# Fitting a nanobody to a surface of mixed chemistry

A surface that sets hydrophobic side chains beside charged ones poses a double problem: a binder must cover the first without stranding the second away from water. The site on this target, a Bacteroidota secretion system C-terminal sorting domain-containing protein, mixed methionine, leucine, isoleucine and tyrosine with arginine and lysine. All structures and outcomes described here were computed, not measured at the bench.

Target sequence: MKKNYLLIIVLLTSTLSFGQLSNSEPRNGYNQIDGFAVYPNPITNGSFRISFTQGTTKELKVYDMLGKLVLAKNVRRNVLIKVDKLNPGIYILRVEEDGKKATRKLVIE

Starting nanobody (VHH) sequence: QVQLQESGGGLVQPGGSLRLSCAASGSIFGILSSGWYRQTPGNQRELVATINIRGSTYYADSLKGRFTISRENAENTVYLQMNSLKPEDTAIYYCKYLLLIGGDIVEDYWGQGTQVTVSS

This is the structural model for those sequences.
Amino acid sequence: MKKNYLLIIVLLTSTLSFGQLSNSEPRNGYNQIDGFAVYPNPITNGSFRISFTQGTTKELKVYDMLGKLVLAKNVRRNVLIKVDKLNPGIYILRVEEDGKKATRKLVIE
Amino acid sequence: QVQLQESGGGLVQPGGSLRLSCAASGSIFGILSSGWYRQTPGNQRELVATINIRGSTYYADSLKGRFTISRENAENTVYLQMNSLKPEDTAIYYCKYLLLIGGDIVEDYWGQGTQVTVSS
């Protein structure tokens, strides 16, 4: 019967796709931006600071847990970001610099 | 080592229904949200629906209540029920998981895509 061939084909394609990525724990989205730091987290006083090693332009976007964009900003250096108008909850910060990406969970209290 | 298995696509007549599923397996630390996107040739991938860890859902306005997202936590599986399908719903549908991978670090994981074709 042909079931074994289908399983073998699926396993082979999965293995090839996995091998092409080459990382066992894909953390390619993790901290690709030099010196990227966010603090404090949790955010307790309506603002947080972002810092970087490089002075190049970064695109910052904050999304709620449903994927709605709630804040967008372009920055070059360390910056204080005000979020006092956002409701308490979990948010996703996405930062992009020259093709490099980083994503963090933010907690606003 | 996260793997996504999409299924449920195919060819359907206008007015018909399909149910997409996407099971996540492997080394899963935490799921913050999951959802479905779709893409037609020459266009950007667009959001269809999301569901977060608390079960709250969001749908693109263009769906007008025809699609329902749901999940089964025991199997790490997200579903998209698509009813009253129209030719304009023809697209490749991708599932996406937003996974917590350590501390506050988050990553997107995308499925390979499944074709949905609504033909007259």

Residues are numbered sequentially along each chain, not by an antibody scheme. The binder's first two recognition loops, CDR1 and CDR2, met the target loop bearing Met65 and Leu66. Its third, CDR3, paired with the target strand from Thr103 to Lys105 and also reached Tyr30, Ile92 and Arg94. Each variant was built on the best design so far, and its swaps were kept only where stated.

## Variant 1: I101E

Compared with the starting design, I101E produced about equivalent predicted binding. Ile101 in CDR3 had rested against the target's Tyr30, whereas glutamate found no steady partner. The pose shifted, and the binder's Glu107 left the target's Arg27. These lost contacts did not explain the even result, which suggested that Ile101 was not essential.

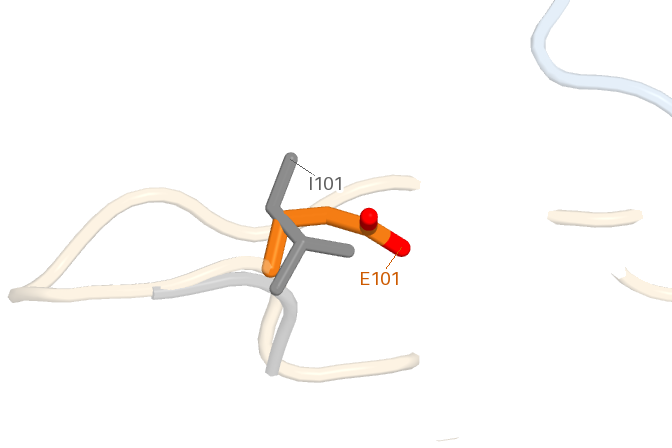
I101E, with the old binder laid onto the new pose and no target residue near enough to draw; close-ups show old side chains in gray, new ones in orange and target residues in blue. Throughout, dashed lines are the polar contacts of just the one model drawn; the description keeps to bonds found in a majority of the models.

## Variant 2: Y58F + V106F

Y58F + V106F left the binder's predicted hold much looser, with no reliable pose. Tyr58 in CDR2 had lain against the target's Leu66, while Val106 in CDR3 made a backbone hydrogen bond with the target's Thr103 and touched Thr103 and Lys105. Phenylalanine may have crowded this strand pairing, but the lost hydroxyl at position 58 could also have mattered.

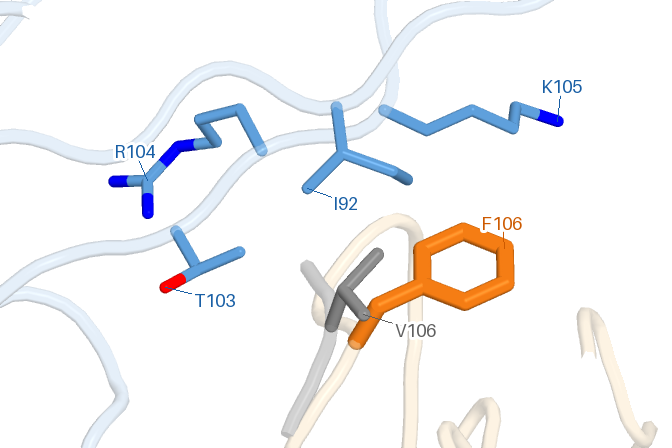
V106F laid onto the earlier pose, near the target's Ile92, Thr103, Arg104 and Lys105.

## Variant 3: S33A + N52D

With S33A + N52D, the binder was predicted to outperform the starting design, and both swaps were carried forward. Position 33 in CDR1 grazed the target's Met65 before and after, and position 52 in CDR2 stayed against Met65 and Leu66. The pose shifted, but these unchanged contacts did not account for the gain or show which swap supplied it.

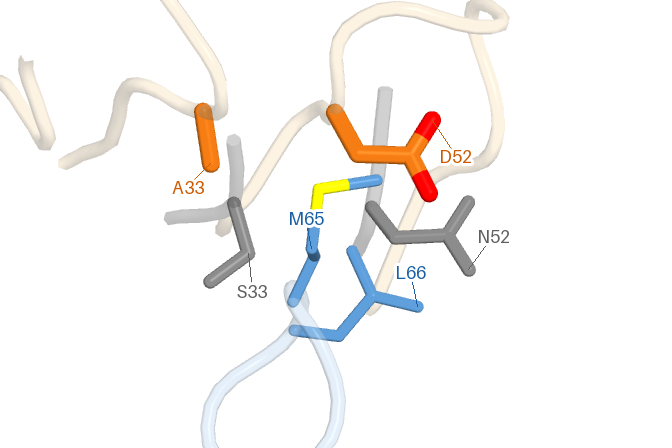
N52D and S33A beside the target's Met65 and Leu66.

## Variant 4: D104Y + E107D

Introduced into the best design so far, D104Y + E107D produced a large predicted loss in binding and no dependable pose. Asp104 in CDR3 had hydrogen-bonded to the target's Asn41 and held Lys105 through both a backbone hydrogen bond and a salt bridge. Tyrosine could not supply that charge, a plausible cause, although shortening the binder's Glu107, then against the target's Tyr30, may have contributed.

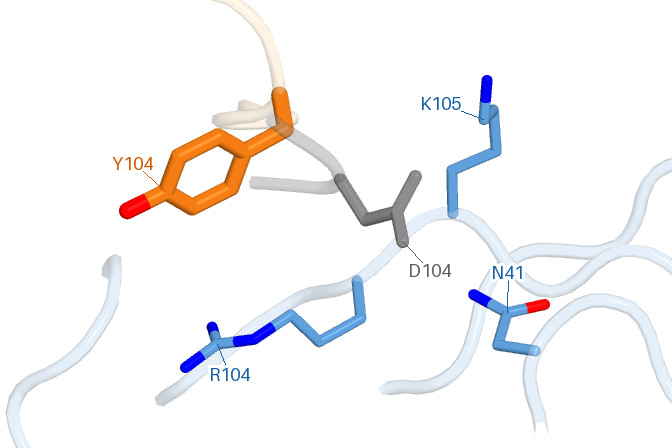
D104Y laid onto the earlier pose, near the target's Asn41, Arg104 and Lys105.

## Variant 5: D52H + E107R

The D52H + E107R variant was predicted to bind less favorably than the best design so far. His52 kept aspartate's contacts and added a hydrogen bond to the backbone of the target's Met65. Arg107 stayed on the target's Tyr30, touched Asn28 and formed a salt bridge with Glu25. However, the pose shifted and the binder's Leu32 left Met65, a loss that may have outweighed the new bonds.

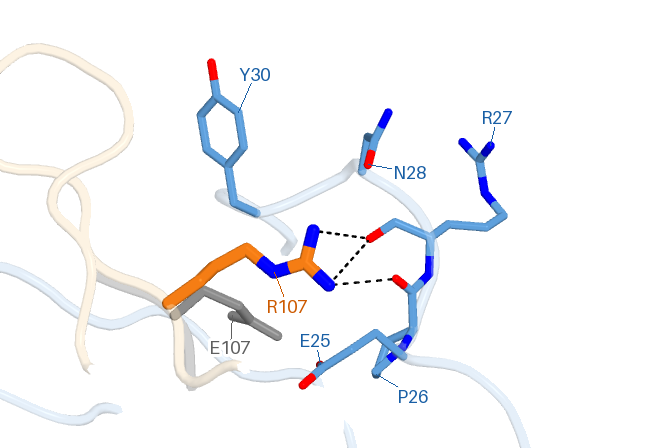
E107R near the target's Glu25, Asn28 and Tyr30, with the old binder laid onto the new pose.

## Variant 6: L32F + Y58L

L32F + Y58L sent predicted binding sharply down, leaving the pose uncertain. Leu32 in CDR1 had touched the target's Met65 and Lys105, and the binder's Tyr58 had covered Leu66. Both replacements were hydrophobic, so shape may have mattered as much as oiliness, though neither swap was isolated.

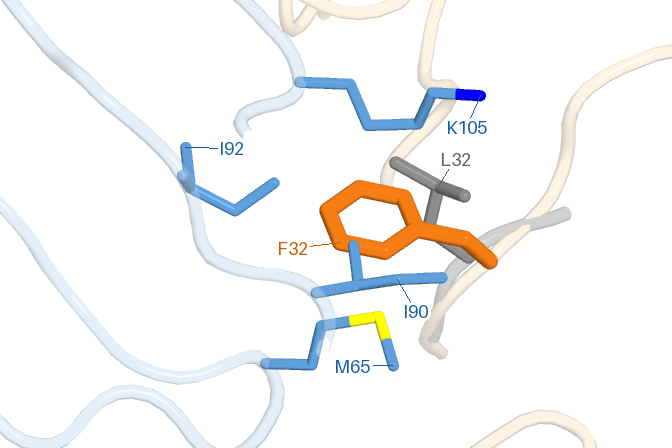
L32F laid onto the earlier pose, near the target's Met65, Ile90, Ile92 and Lys105.

## Variant 7: D108Q

D108Q produced far looser predicted binding, and no convincing complex emerged. Asp108 in CDR3 had formed a salt bridge with the target's Arg94. Glutamine can make hydrogen bonds but is longer and uncharged, so this single swap pointed to the charge pair as an anchor.

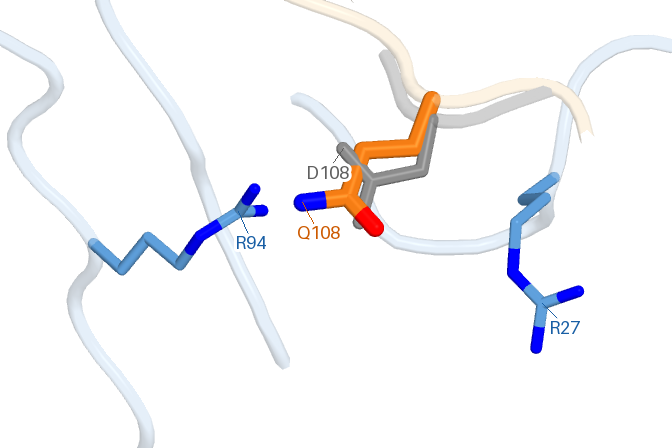
D108Q laid onto the earlier pose, near the target's Arg27 and Arg94.

## Variant 8: I51T + L98K

I51T + L98K left the modelled grip much weaker, without a trustworthy pose. Ile51 in CDR2 had only brushed the target's Leu66, but Leu98 in CDR3 had sat on Ile92. Lysine would bring a positive charge to that hydrophobic spot, near the target's Arg94. This seemed the likelier problem, although threonine might have disturbed CDR2.

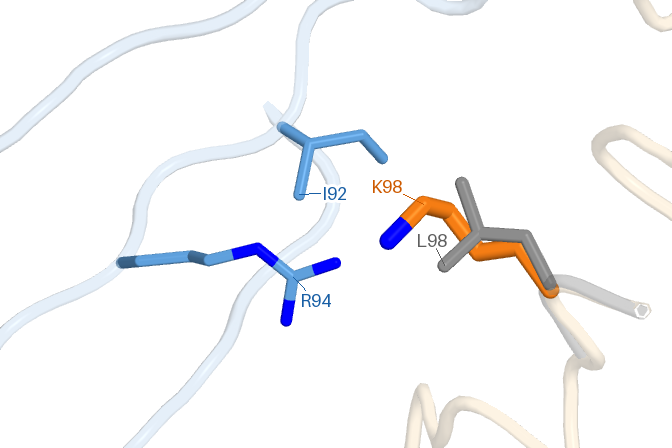
L98K laid onto the earlier pose, near the target's Ile92 and Arg94.

## Variant 9: L32D + D52V

Carrying L32D + D52V, the binder was predicted to fall far short of the best design so far and had no well-defined pose. Its Leu32 and Asp52 had both contacted the target's Met65. Burying a carboxylate against methionine would be costly, and branched valine might have fitted poorly beside Met65 and Leu66; either could explain the loss.

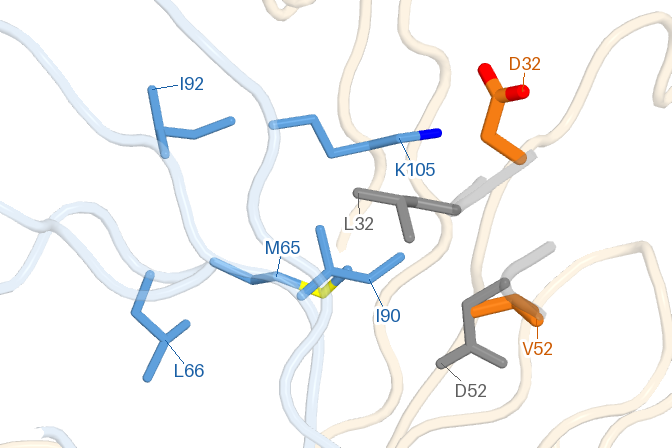
D52V and L32D near the target's Met65, Leu66, Ile92 and Lys105.

## Variant 10: Y58D

On its own, Y58D caused a large loss in computed binding, with no reliable placement of the binder. The swap replaced the ring lying against the target's Leu66 with a short, charged side chain, which probably could not cover the leucine.

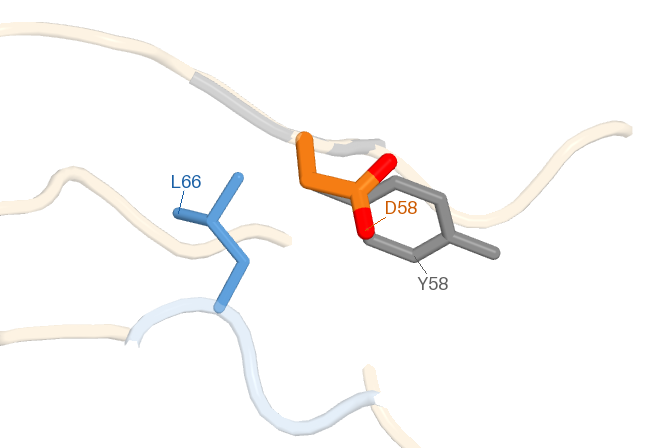
Y58D laid onto the earlier pose, beside the target's Leu66.

## Variant 11: I53V + D104V

The I53V + D104V variant was modelled as binding far less favorably and yielded no credible pose. Ile53 in CDR2 had made only glancing contact with the target's Met65. Valine at 104, like tyrosine earlier, removed the carboxylate that served the target's Asn41 and Lys105. The repetition implicated Asp104, though each test included a second swap.

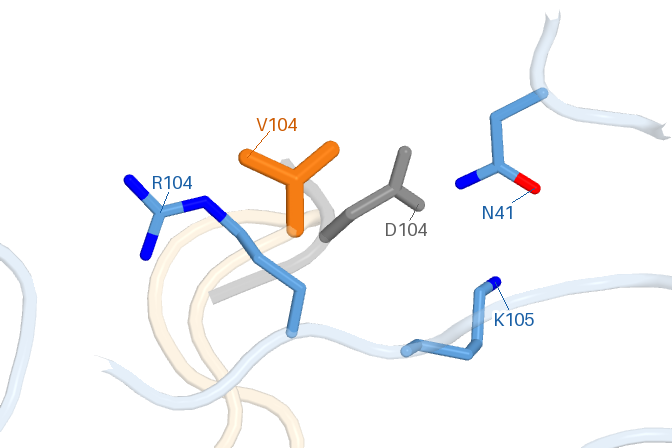
D104V laid onto the earlier pose, near the target's Asn41, Arg104 and Lys105.

## Variant 12: L32N + L100I

With L32N + L100I, predicted binding fell steeply. The binder's Leu32 and, in CDR3, Leu100 had both touched the target's Lys105. In a different pose, Asn32 merely skimmed the target's Leu66 and Gly67, while Ile100 lay against Met65 and Ile92. The two leucines may together have helped set the binder's orientation.

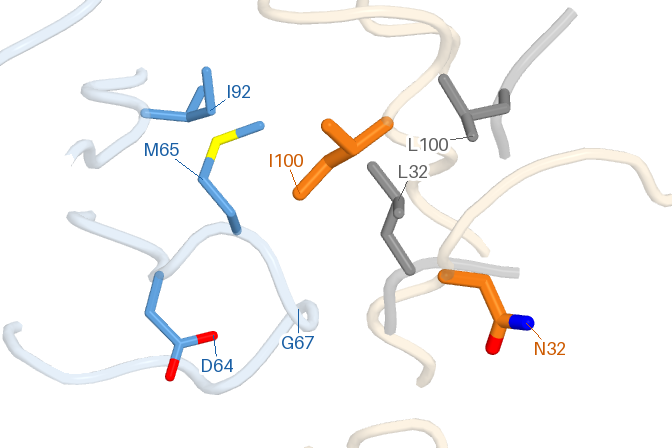
L100I and L32N near the target's Asp64, Met65, Gly67 and Ile92, with the old binder laid onto the new pose.

## Variant 13: D108P

D108P produced much looser predicted binding. The salt bridge to the target's Arg94 disappeared, and proline made no lasting contact. As the pose shifted, the binder's Tyr58 reached the target's Met65, but Leu32 lost Met65 and Asp52 lost both Met65 and Leu66. Proline also constrains the backbone, yet the similar result with glutamine suggested that the missing charge mattered.

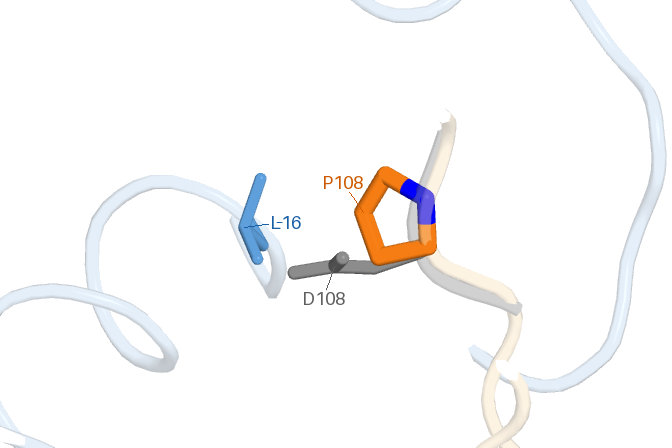
D108P near the target's Leu16, with the old binder laid onto the new pose.

## Variant 14: I31F + S56I

I31F + S56I left the predicted hold tighter, and both swaps were carried forward. Position 31 in CDR1 had no steady target contact with either side chain, and position 56 in CDR2 only grazed the target's Leu66 before and after. Isoleucine is a reasonable neighbor for leucine, and the pose did shift, but the contacts offered no clear explanation.

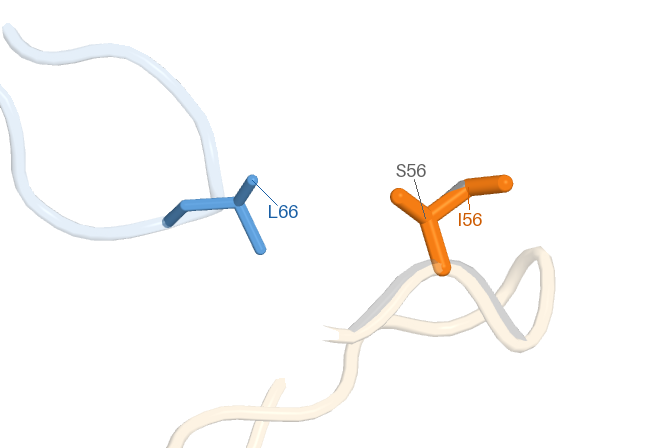
S56I beside the target's Leu66, with the old binder laid onto the new pose.

## Variant 15: K96R + E107Y

With K96R + E107Y, the binder was predicted to underperform the best design so far by a wide margin. Lys96 in CDR3 had sat near the like-charged Arg94 of the target; arginine made no steady contact. Tyr107 touched the target's Pro26 and Tyr30 but lacked glutamate's hydrogen bond to the Tyr30 backbone.

In the shifted pose, the binder's Leu47 gained the target's Leu66 and Tyr58 gained Met65. Meanwhile its Asp52, Ile101 and Asp104 lost Met65, Tyr30 and Asn41, respectively, apparently a poor exchange.

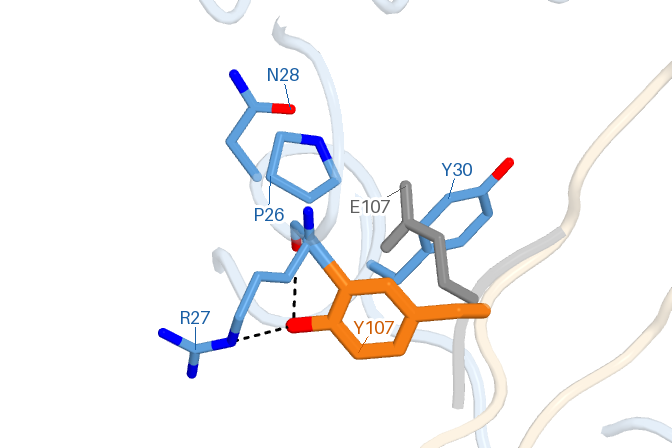
E107Y near the target's Pro26, Arg27, Asn28 and Tyr30, with the old binder laid onto the new pose.

## Variant 16: K96Y + I105V

K96Y + I105V brought a large predicted loss in binding. Tyr96 removed the like-charge pairing with the target's Arg94 but found no steady partner. Ile105 in CDR3 had spanned the target's Tyr30 and Arg104, whereas the smaller valine reached only Arg104. The pose shifted, and the binder's Leu32 and Ile101 left Met65 and Tyr30, respectively. Lost packing may have outweighed any relief of repulsion.

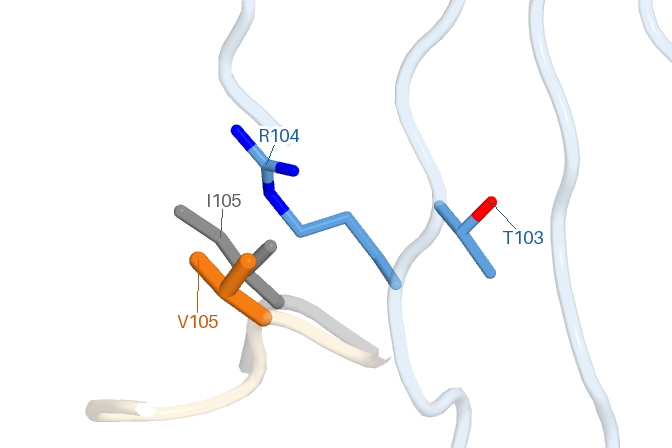
I105V near the target's Thr103 and Arg104, with the old binder laid onto the new pose.

## Variant 17: Y58R

The Y58R variant was predicted to bind more favorably than the best design so far, and the swap was carried forward. Arginine preserved tyrosine's contact with the target's Leu66, reached Lys68 and hydrogen-bonded to the backbone of Leu66 and Gly67. The pose shifted, and the binder's Ile56 settled against Leu66. Unlike aspartate, arginine offered a long stem for packing and a tip that donates hydrogen bonds, probably the reason it suited this loop.

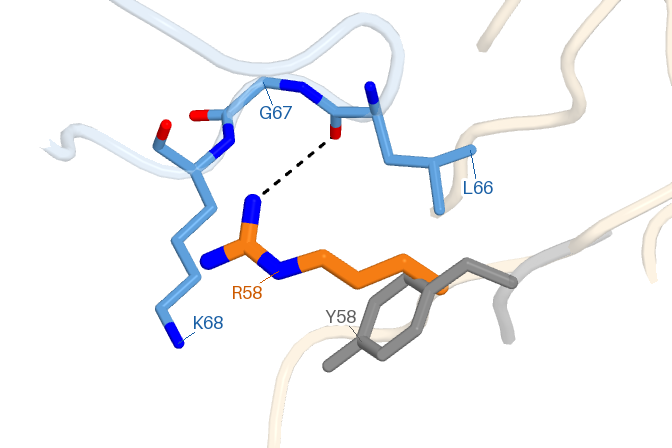
Y58R beside the target's Leu66, Gly67 and Lys68.

## Variant 18: D52T + L100R

D52T + L100R drove predicted binding far down, and no pose was dependable. The binder's Asp52 had lain against the target's Met65 and Leu66, and its Leu100 against Lys105. Arginine might have repelled that lysine, while threonine, branched like the valine tried earlier, might have fitted badly. The effects could not be separated.

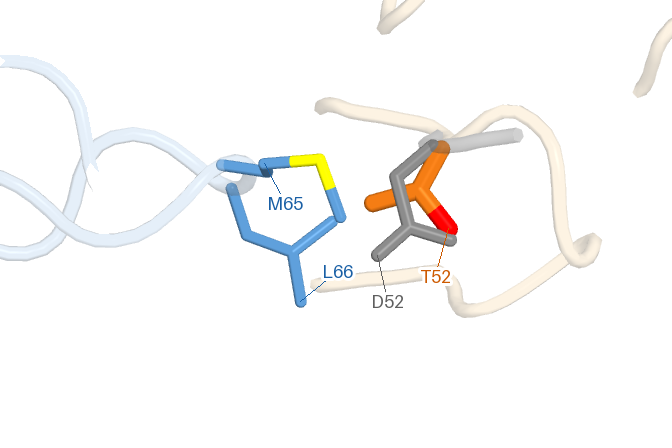
D52T laid onto the earlier pose, near the target's Met65 and Leu66.

## Variant 19: K96R

K96R alone produced looser predicted binding than the best design so far. Like lysine, the binder's Arg96 stood near the positive charge of the target's Arg94, and the pose shifted. Its bulkier tip may have been harder to accommodate, but the contacts did not settle the cause.

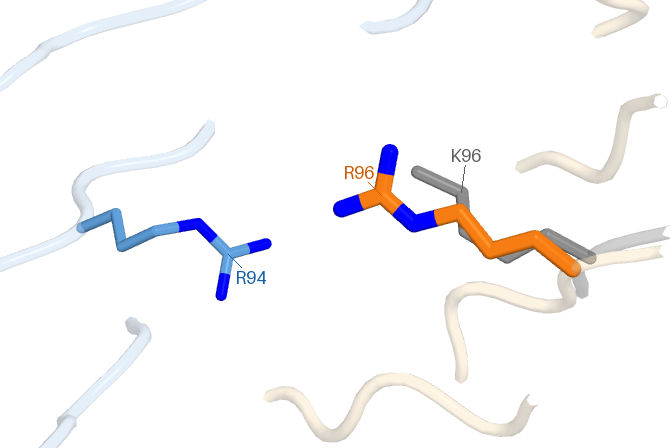
K96R beside the target's Arg94.

## The resulting design

Variant 17 was the best overall, combining I31F + S33A + N52D + S56I + Y58R. Its interface was modelled with confidence, and it was predicted to bind far better than the starting nanobody.

Final sequence: QVQLQESGGGLVQPGGSLRLSCAASGSIFGFLASGWYRQTPGNQRELVATIDIRGITRYADSLKGRFTISRENAENTVYLQMNSLKPEDTAIYYCKYLLLIGGDIVEDYWGQGTQVTVSS

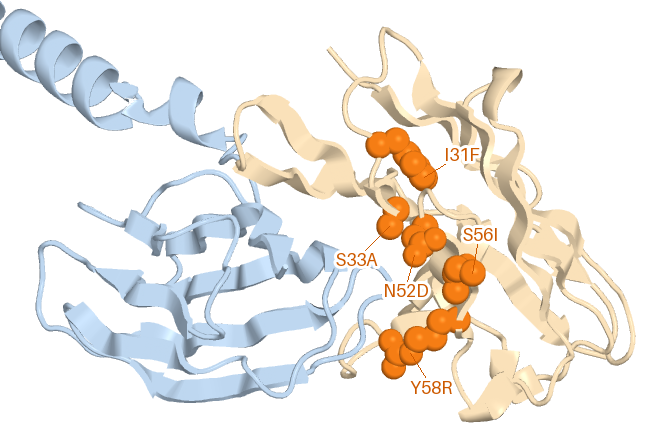
The final complex, with the target in pale blue, the binder in pale orange and side chains that differ from the start as orange spheres.

## What this target wants from a binder

The predictions favored close cover of the target's Met65 and Leu66 by the binder's Leu32, Thr50, Asp52, Ile53 and Ile56, with Thr50 also hydrogen-bonding to the Leu66 backbone. Position 58 did best with arginine, which both packed against this loop and bonded to its backbone.

In CDR3, they favored a negative charge at 108 for the target's Arg94 and, less certainly, aspartate at 104 for Asn41 and the neighboring Lys105. The binder's Val106 paired with the backbone of the target's Thr103. Aliphatic side chains completed the fit: Leu98 on the target's Ile92, Leu100 on Lys105, and Ile105 on Tyr30 and Arg104. Position 101 was more tolerant.

Single swaps argued against removing Asp108, placing aspartate at 58 or exchanging Lys96 for arginine. Paired swaps gave less certain warnings against polar or charged replacements for Leu32, Leu98 and Leu100, branched residues at 52, extra bulk at 106 and loss of Asp104. New contacts brought no predicted benefit when they came at the expense of the existing hold on Met65.